Student: The target is uS8, a protein of the bacterial small ribosomal subunit. The site spans a helix and neighboring strands, and the binder is a nanobody.

The target's sequence is MGMTDPIADMLARMRNALMVRHQEVVVPHSKMKEAMAVLFSEEGYVRDFRVANDGNRKNIIIHLKYNDHGESVIRGMKRVSKPGQRVYVNTKNLKPVLGGLGNGVVSTSRGIKTVKQCITEKVGGEYICQIW

The starting nanobody is QVQLVESGGGLVQPGGSLRLSCAASGFTGFINNMGWYRQAPGKQRELVARFYSESSKIYADSVKGRFTISGDNAKNTVYLQMNSLKPEDTAVYYCNARAESASDRNNFYHYWGQGTQVTVSS

Predicted starting complex, target first:
Amino acid sequence: MGMTDPIADMLARMRNALMVRHQEVVVPHSKMKEAMAVLFSEEGYVRDFRVANDGNRKNIIIHLKYNDHGESVIRGMKRVSKPGQRVYVNTKNLKPVLGGLGNGVVSTSRGIKTVKQCITEKVGGEYICQIW
Amino acid sequence: QVQLVESGGGLVQPGGSLRLSCAASGFTGFINNMGWYRQAPGKQRELVARFYSESSKIYADSVKGRFTISGDNAKNTVYLQMNSLKPEDTAVYYCNARAESASDRNNFYHYWGQGTQVTVSS
Repeated sequence: MGMTDPIADMLARMRNALMVRHQEVVVPHSKMKEAMAVLFSEEGYVRDFRVANDGNRKNIIIHLKYNDHGESVIRGMKRVSKPGQRVYVNTKNLKPVLGGLGNGVVSTSRGIKTVKQCITEKVGGEYICQIW
Repeated sequence: QVQLVESGGGLVQPGGSLRLSCAASGFTGFINNMGWYRQAPGKQRELVARFYSESSKIYADSVKGRFTISGDNAKNTVYLQMNSLKPEDTAVYYCNARAESASDRNNFYHYWGQGTQVTVSS
């Protein structure tokens, strides 16, 4: 069901927060979302993140990144694999996003990785999203 | 008032093991992550490992499979277990914490310890 796509929810929360220039966004925690936050931070799309408890809830607090002109560093995000229509890739059909300017995000047996990392490490998996 | 205190360095034979510890104190806000960097004589400081959580850890390729980073949230402490040590691991190891500035929530600073020497000699 569309309302049971926690990854799409994460991306929507980030997109909405960027549109209104919030400094941070709160996302309900999961191990997969945390791994995506690590990737986003290490690839320079966000400033950083932390995991926080808020009473009985565990959340990811993502610190959003803007350039000197106040424009978001993230230009776009696209959910690729969805409940009801999963998308998988292998080493033969992986391609760079936007000619190498963006990143594809793949869930592999070795964790959440960029398409570039998947090509180098010769692993495939579920194509989660694209970010640029 | 912020302090990062390293311990556990020393001299060890090739193939040996050491366990580094780092305790952070004096922070008024949250620490986002902690980690270890190293600097060998004549070389630039390089990331060794970073600890976000027990589920999220980053390692330099040169240490994968040999080093393990772990943390203790209750004590603001991070550990580096170093196994199968090689002469090229000889360096000063620095503890690092990345934390939000209390005066500017959009500025994240690296805080550094004094360093602890690790020497792997044959």

How should I read each round?

Tutor: Compare it with the template, the best design so far. All structures and binding effects here come from computational prediction, not laboratory measurement. Numbering is sequential along each chain, without an antibody scheme.

Student: Is the binder stronger, weaker or unchanged with tyrosine in place of Phe30, in CDR1?

Tutor: Stronger, by prediction, so this becomes the template. Both rings rest against target Arg50, but tyrosine adds a hydrogen bond to the backbone of target Val51. Its hydroxyl plausibly explains the gain, although binder Arg105 now approaches the similarly charged target Arg50.

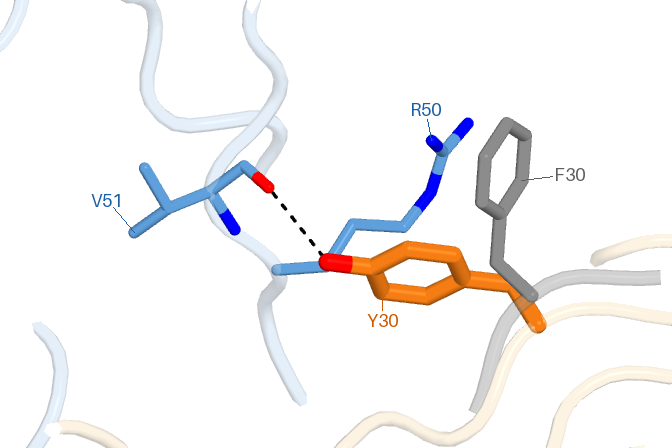
Tyrosine (orange) in place of Phe30 (gray), with target Arg50 and Val51 in blue. Only one of the repeated predictions is pictured each time, with dashes for its possible hydrogen bonds; the description keeps to bonds found in a majority of the models.

Student: How well does it bind with phenylalanine in place of Tyr52 and proline in place of Ile58, in CDR2, plus histidine in place of Asn106, in CDR3?

Tutor: Probably far less well, with no reliable pose predicted. In the template, Tyr52 lies against target Val38 and Phe49 and hydrogen-bonds to Glu42, Ile58 touches target Val38 and Glu42, and Asn106 engages target Gln23 and Arg47. Phenylalanine lacks the hydroxyl and proline may distort the backbone, but the effects cannot be separated.

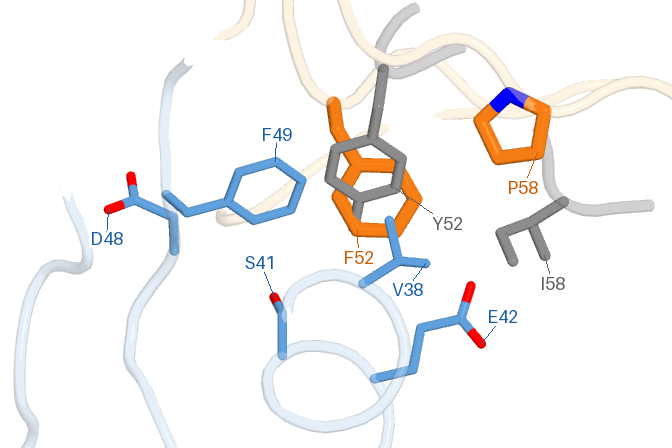
Phenylalanine in place of Tyr52 and proline in place of Ile58, near target Val38, Glu42 and Phe49.

Student: What happens to binding with glutamine in place of Tyr30 and, in CDR3, lysine in place of Glu100 and arginine in place of Phe108?

Tutor: It is predicted to weaken sharply, leaving the binder's placement uncertain. Tyr30's ring is gone, as is Phe108's, which covers target Arg47, Asp48 and His63. Glu100 forms a salt bridge with target Arg50, so lysine may turn attraction into repulsion.

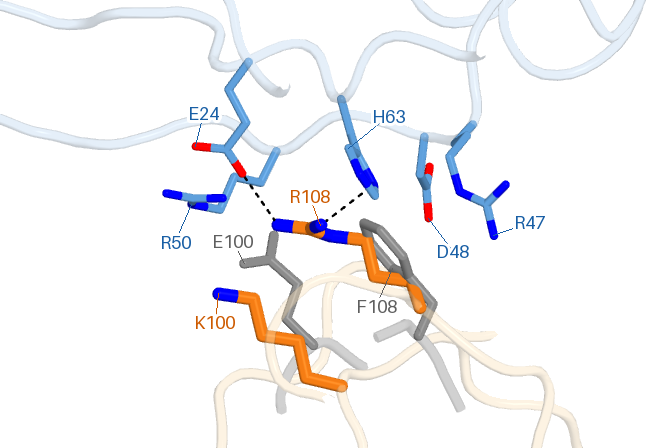
Arginine in place of Phe108 and lysine in place of Glu100, near target Arg47, Arg50 and His63.

Student: Would tyrosine in place of Glu100 hurt the binder's grip?

Tutor: Yes, predicted binding falls steeply. Tyrosine leans on target Arg50 but loses glutamate's salt bridge to it and hydrogen bond to target His63. Binder Tyr30, Asn32 and Asn106 also lose contacts. A ring seems a poor exchange for the negative charge.

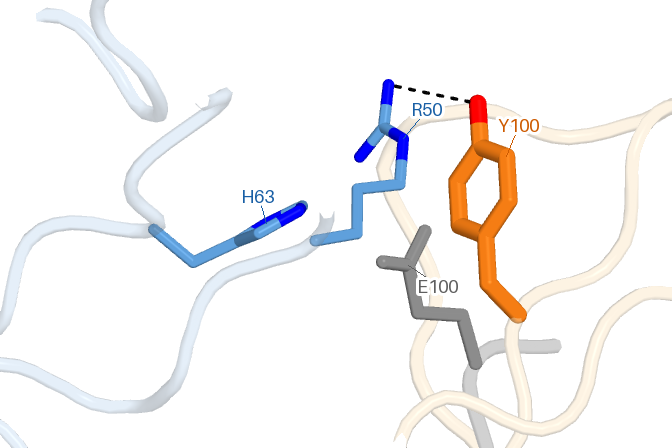
Tyrosine in place of Glu100, beside target Arg50 and His63.

Student: Stronger, weaker or unchanged: threonine in place of Lys57, in CDR2, with isoleucine in place of Phe108?

Tutor: Stronger in the prediction, and both enter the template. Neither residue at 57 touches the target consistently, and isoleucine meets target Arg47, Asp48 and His63, as phenylalanine does. Tyr30's bond to target Val51 disappears, as does a salt bridge from the binder's own Arg50 to target Glu42. The contacts leave this gain unexplained.

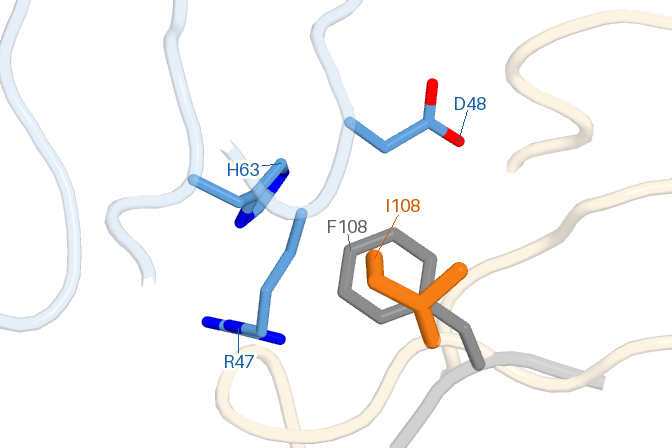
Isoleucine in place of Phe108, with target Arg47, Asp48 and His63.

Student: How well does it bind with glycine in place of both Glu54 and Ser55, in CDR2, and phenylalanine in place of Asn106?

Tutor: Probably better, the prediction says, and all three carry forward. Glu54 has no lasting contact, whereas Gly54 grazes target Glu34 and Val51. Ser55 only brushes that glutamate, but now the backbones of binder Gly55 and Ser56 hydrogen-bond to it. Binder Ser53 gives up its own bond there, and Ile58 leaves target Val38. Phe106 preserves the packing against target Gln23 and the backbone bond to target Arg47. Glycine's flexibility may let the loop settle around the carboxylate, though no substitution can take sole credit.

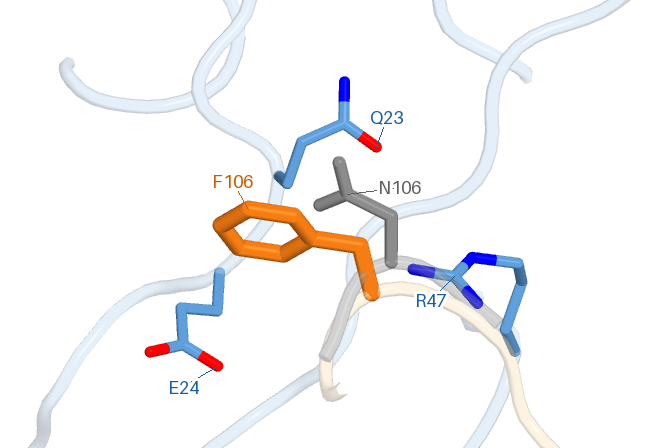
Phenylalanine in place of Asn106, near target Gln23, Glu24 and Arg47.

Student: What is the effect of aspartate in place of Tyr30, arginine in place of Tyr52 and valine in place of CDR3's Arg105?

Tutor: Much weaker predicted binding, without a dependable pose. The variant loses the ring against target Arg50, the ring against target Val38 and Phe49, and the charge that pairs Arg105 with target Glu24. Any of these could matter.

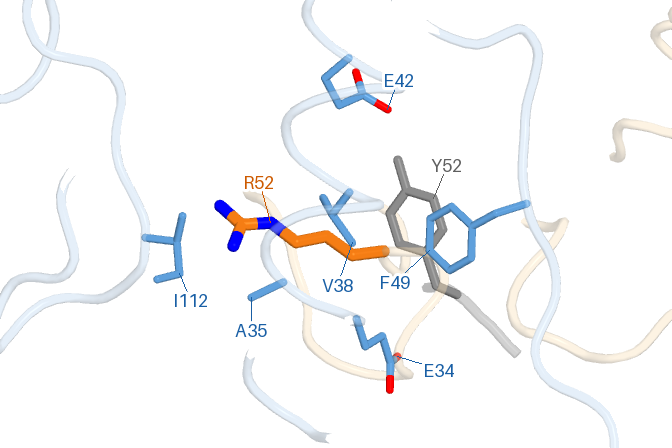
Arginine in place of Tyr52, overlaid on the template's pose near target Val38, Glu42 and Phe49.

Student: Would glutamine in place of Glu100 loosen the binder's hold?

Tutor: Yes, greatly, according to the prediction, and no trustworthy complex emerges. Glutamine has nearly glutamate's shape and can still hydrogen-bond, but it cannot form the salt bridge to target Arg50. Together with the tyrosine result, this suggests that the charge itself matters.

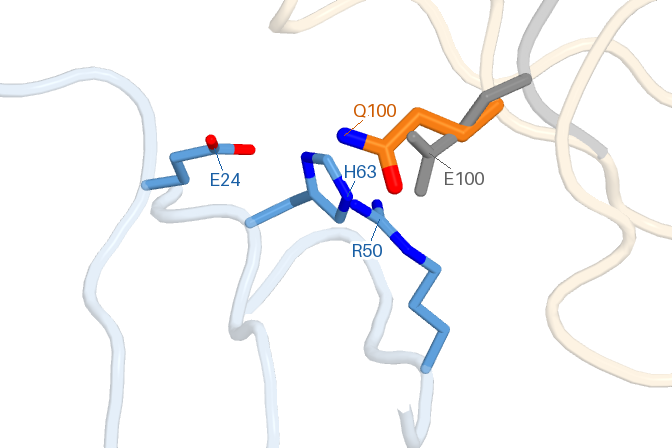
Glutamine in place of Glu100, overlaid on the template's pose near target Arg50 and His63.

Student: Would you class the binder as stronger, weaker or unchanged with alanine in place of CDR2's Ser56, tyrosine in place of Phe106 and arginine in place of Ile108?

Tutor: Far weaker, as modelled. Alanine keeps the backbone bond to target Glu34 but loses serine's side-chain bond. Tyr106 still touches target Gln23 but drops the bond to Arg47. Arg108 gains a salt bridge to target Glu24 and a hydrogen bond to His63, yet leaves target Arg47 and sits near the positive target Arg50. Binder Glu100 also loses hold of target His63. The new bonds apparently cannot offset these costs.

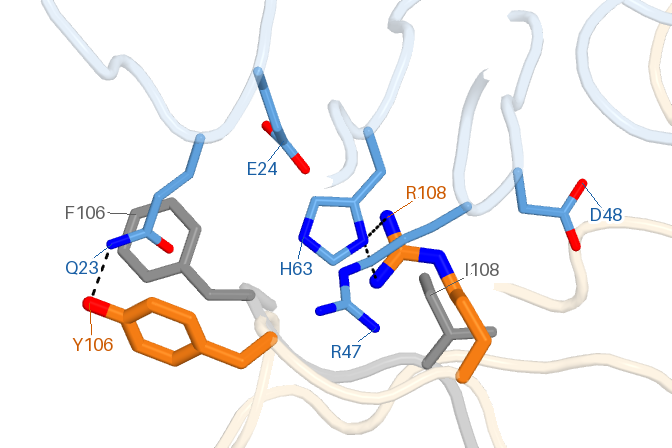
Arginine in place of Ile108 and tyrosine in place of Phe106, near target Gln23, Glu24, Arg47 and His63.

Student: With methionine in place of Tyr52, how well does it bind?

Tutor: Probably much less well, and the prediction settles on no clear pose. Methionine is hydrophobic, but it offers neither a flat ring for target Val38 and Phe49 nor a hydroxyl for target Glu42. Hydrophobicity alone appears insufficient.

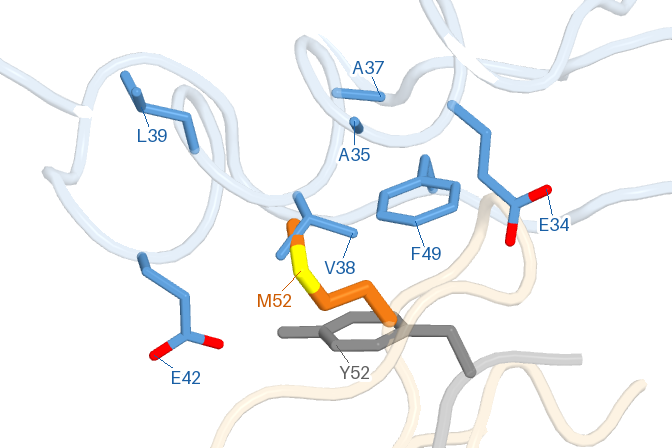
Methionine in place of Tyr52, overlaid on the template's pose near target Val38, Glu42 and Phe49.

Student: What do glutamate in place of Gly54, tyrosine in place of Gly55 and asparagine in place of Phe106 do to binding?

Tutor: They are predicted to weaken it. Glu54 finds no stable partner, and although Tyr55 reaches target Lys31, the backbone bonds from binder 55 and 56 to target Glu34 vanish. Binder Ser53 and Ile58 recover their earlier contacts. Asn106 loses the bond to target Arg47, though asparagine makes it in earlier templates. This fits a benefit from the glycine loop without isolating it.

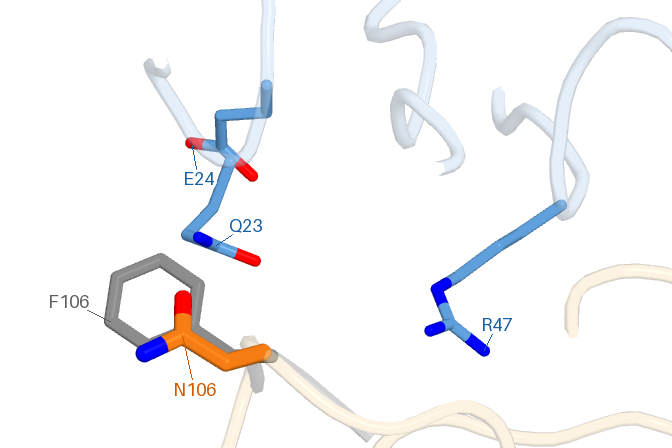
Asparagine in place of Phe106, near target Gln23, Glu24 and Arg47.

Student: Would the grip suffer with arginine in place of CDR1's Asn32, glutamate in place of Tyr52 and tyrosine in place of Ser56?

Tutor: Yes, a large loss is predicted, with no credible placement. Asn32 fits against target Asp48, Phe49 and Arg50, hydrogen-bonding to the aspartate, while Ser56 holds target Glu34. Larger residues may crowd both spots, and glutamate at 52 could repel target Glu42.

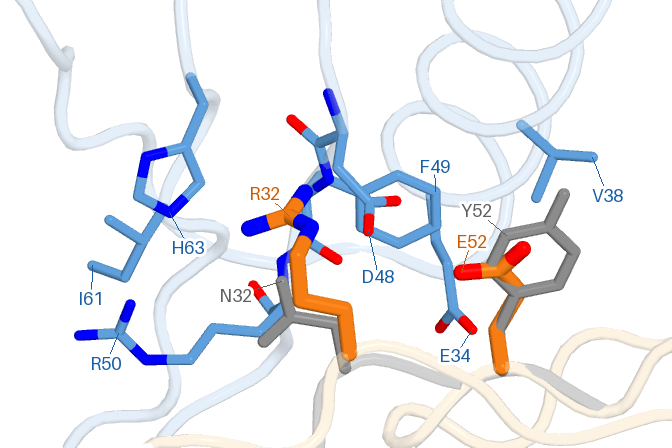
Arginine in place of Asn32 and glutamate in place of Tyr52, overlaid on the template's pose near target Val38, Asp48 and Phe49.

Student: Is it stronger, weaker or unchanged with alanine in place of Gly54 and tryptophan in place of Ile108?

Tutor: Much weaker by prediction, and the pose is unresolved. Tryptophan may be too large for isoleucine's seat on target Arg47, Asp48 and His63. Gly54 hardly meets the target, but alanine could restrict the loop's shape, so either may contribute.

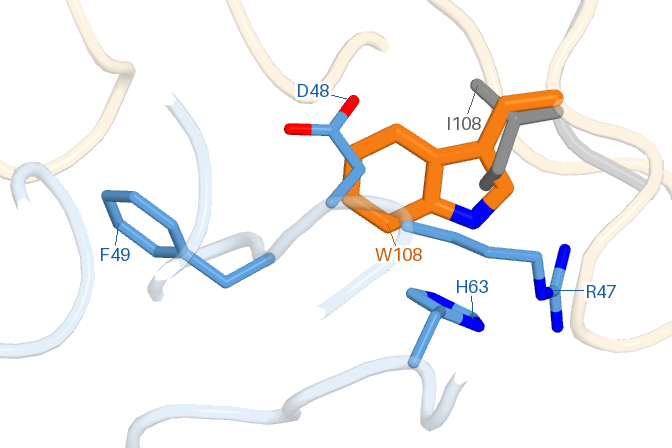
Tryptophan in place of Ile108, overlaid on the template's pose near target Arg47, Asp48 and His63.

Student: How does binding fare with aspartate in place of Ser53, in CDR2?

Tutor: It is expected to be far poorer, with no convincing pose. In this template, Ser53 hydrogen-bonds to the backbone of target Val51. Aspartate's side chain cannot donate a hydrogen bond, and its charge may be costly so close to that backbone.

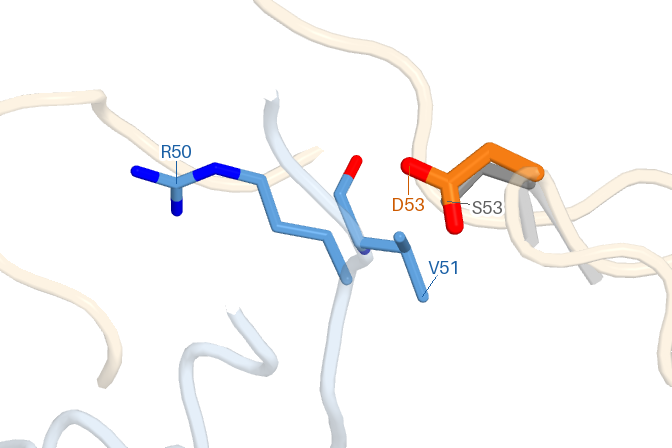
Aspartate in place of Ser53, overlaid on the template's pose beside target Arg50 and Val51.

Student: What does lysine in place of Tyr52 do?

Tutor: It greatly weakens predicted binding and leaves the arrangement uncertain. Lysine could in principle pair with target Glu42, but a flexible, charged chain probably cannot replace the ring against target Val38 and Phe49.

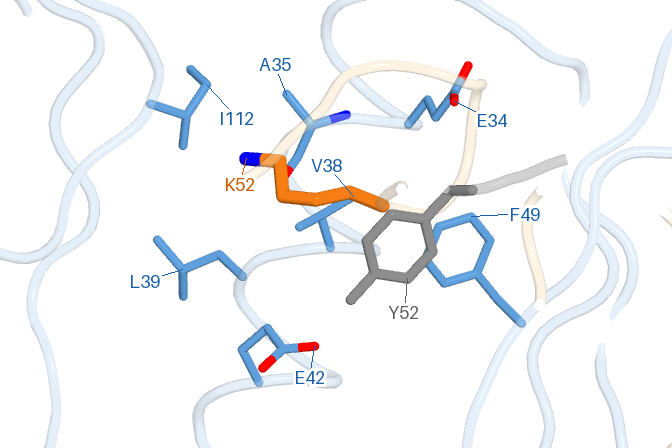
Lysine in place of Tyr52, overlaid on the template's pose near target Val38, Glu42 and Phe49.

Student: Would lysine in place of Asn33, in CDR1, hurt the grip?

Tutor: Yes, computed binding is far weaker. Lysine turns asparagine's hydrogen bond with target Asp48 into a salt bridge, and binder Arg50 regains its bridge to target Glu42. However, binder Arg98 loses its bridge to that same aspartate. The lysine may be displacing an existing partner.

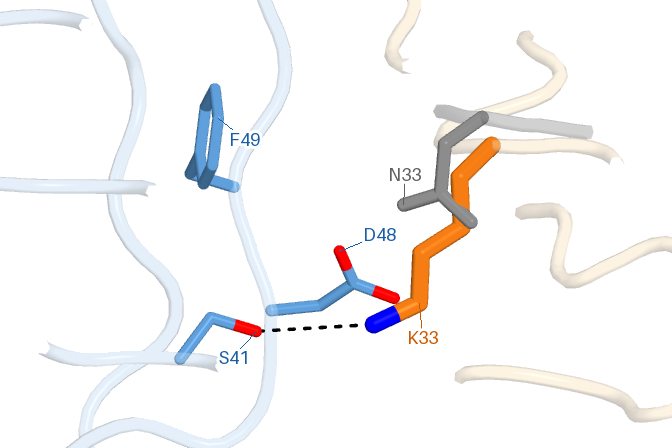
Lysine in place of Asn33, near target Ser41, Asp48 and Phe49.

Student: Stronger, weaker or unchanged with histidine in place of Ser56?

Tutor: Far weaker, as predicted. Histidine touches target Glu34 and Val38 but loses serine's backbone and side-chain bonds to the glutamate. Farther away, binder Arg105 loses its bridge to target Glu24, and Glu100 its packing against target Arg50. A small hydroxyl seems to suit this position better than a ring.

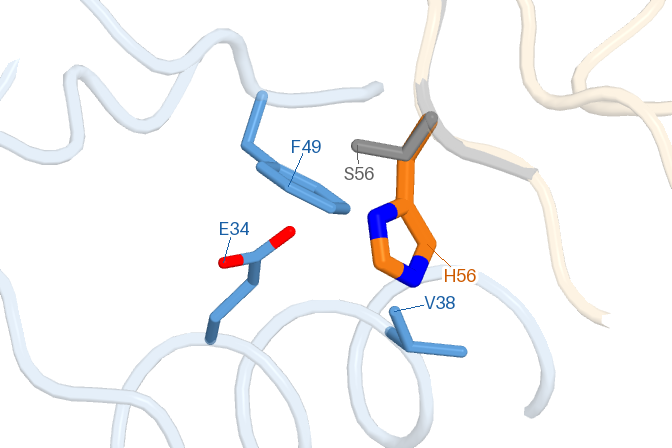
Histidine in place of Ser56, with the template overlaid on the new pose near target Glu34, Val38 and Phe49.

Student: Which design comes out best overall?

Tutor: The template from round six, carrying Tyr30, Gly54, Gly55, Thr57, Phe106 and Ile108. It is predicted to bind far better than the start, and its interface is modelled with confidence.

Its sequence is QVQLVESGGGLVQPGGSLRLSCAASGFTGYINNMGWYRQAPGKQRELVARFYSGGSTIYADSVKGRFTISGDNAKNTVYLQMNSLKPEDTAVYYCNARAESASDRFNIYHYWGQGTQVTVSS

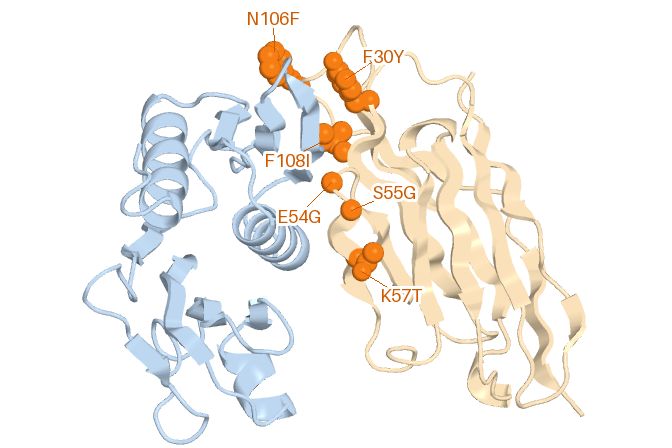
The final complex, with the target pale blue, the binder pale orange and side chains that differ from the start as orange spheres.

Student: So what does this target want from a binder?

Tutor: The predictions favor tyrosine at binder 52, with its ring on target Val38 and Phe49 and its hydroxyl at Glu42, and glutamate at binder 100, facing target Arg50 and His63. They favor compact, neutral Asn32 and Asn33 around target Asp48, leaving binder Arg98 as its charged partner. In CDR2 they prefer small residues, with Ser53 bonding to target Val51 and the Gly54, Gly55 and Ser56 stretch curving around target Glu34.

Tyrosine at binder 30 suits target Arg50. Isoleucine at binder 108 covers target Arg47, Asp48 and His63, and phenylalanine at binder 106 meets target Gln23, although these two, like the glycines and Thr57, are supported only in combination. The predictions argue against replacing Tyr52, removing Glu100's charge, adding charge at 33 or 53, or putting bulk at 56, and less certainly against arginine or tryptophan at 108. They tend not to reward a new salt bridge that comes at the expense of existing bonds.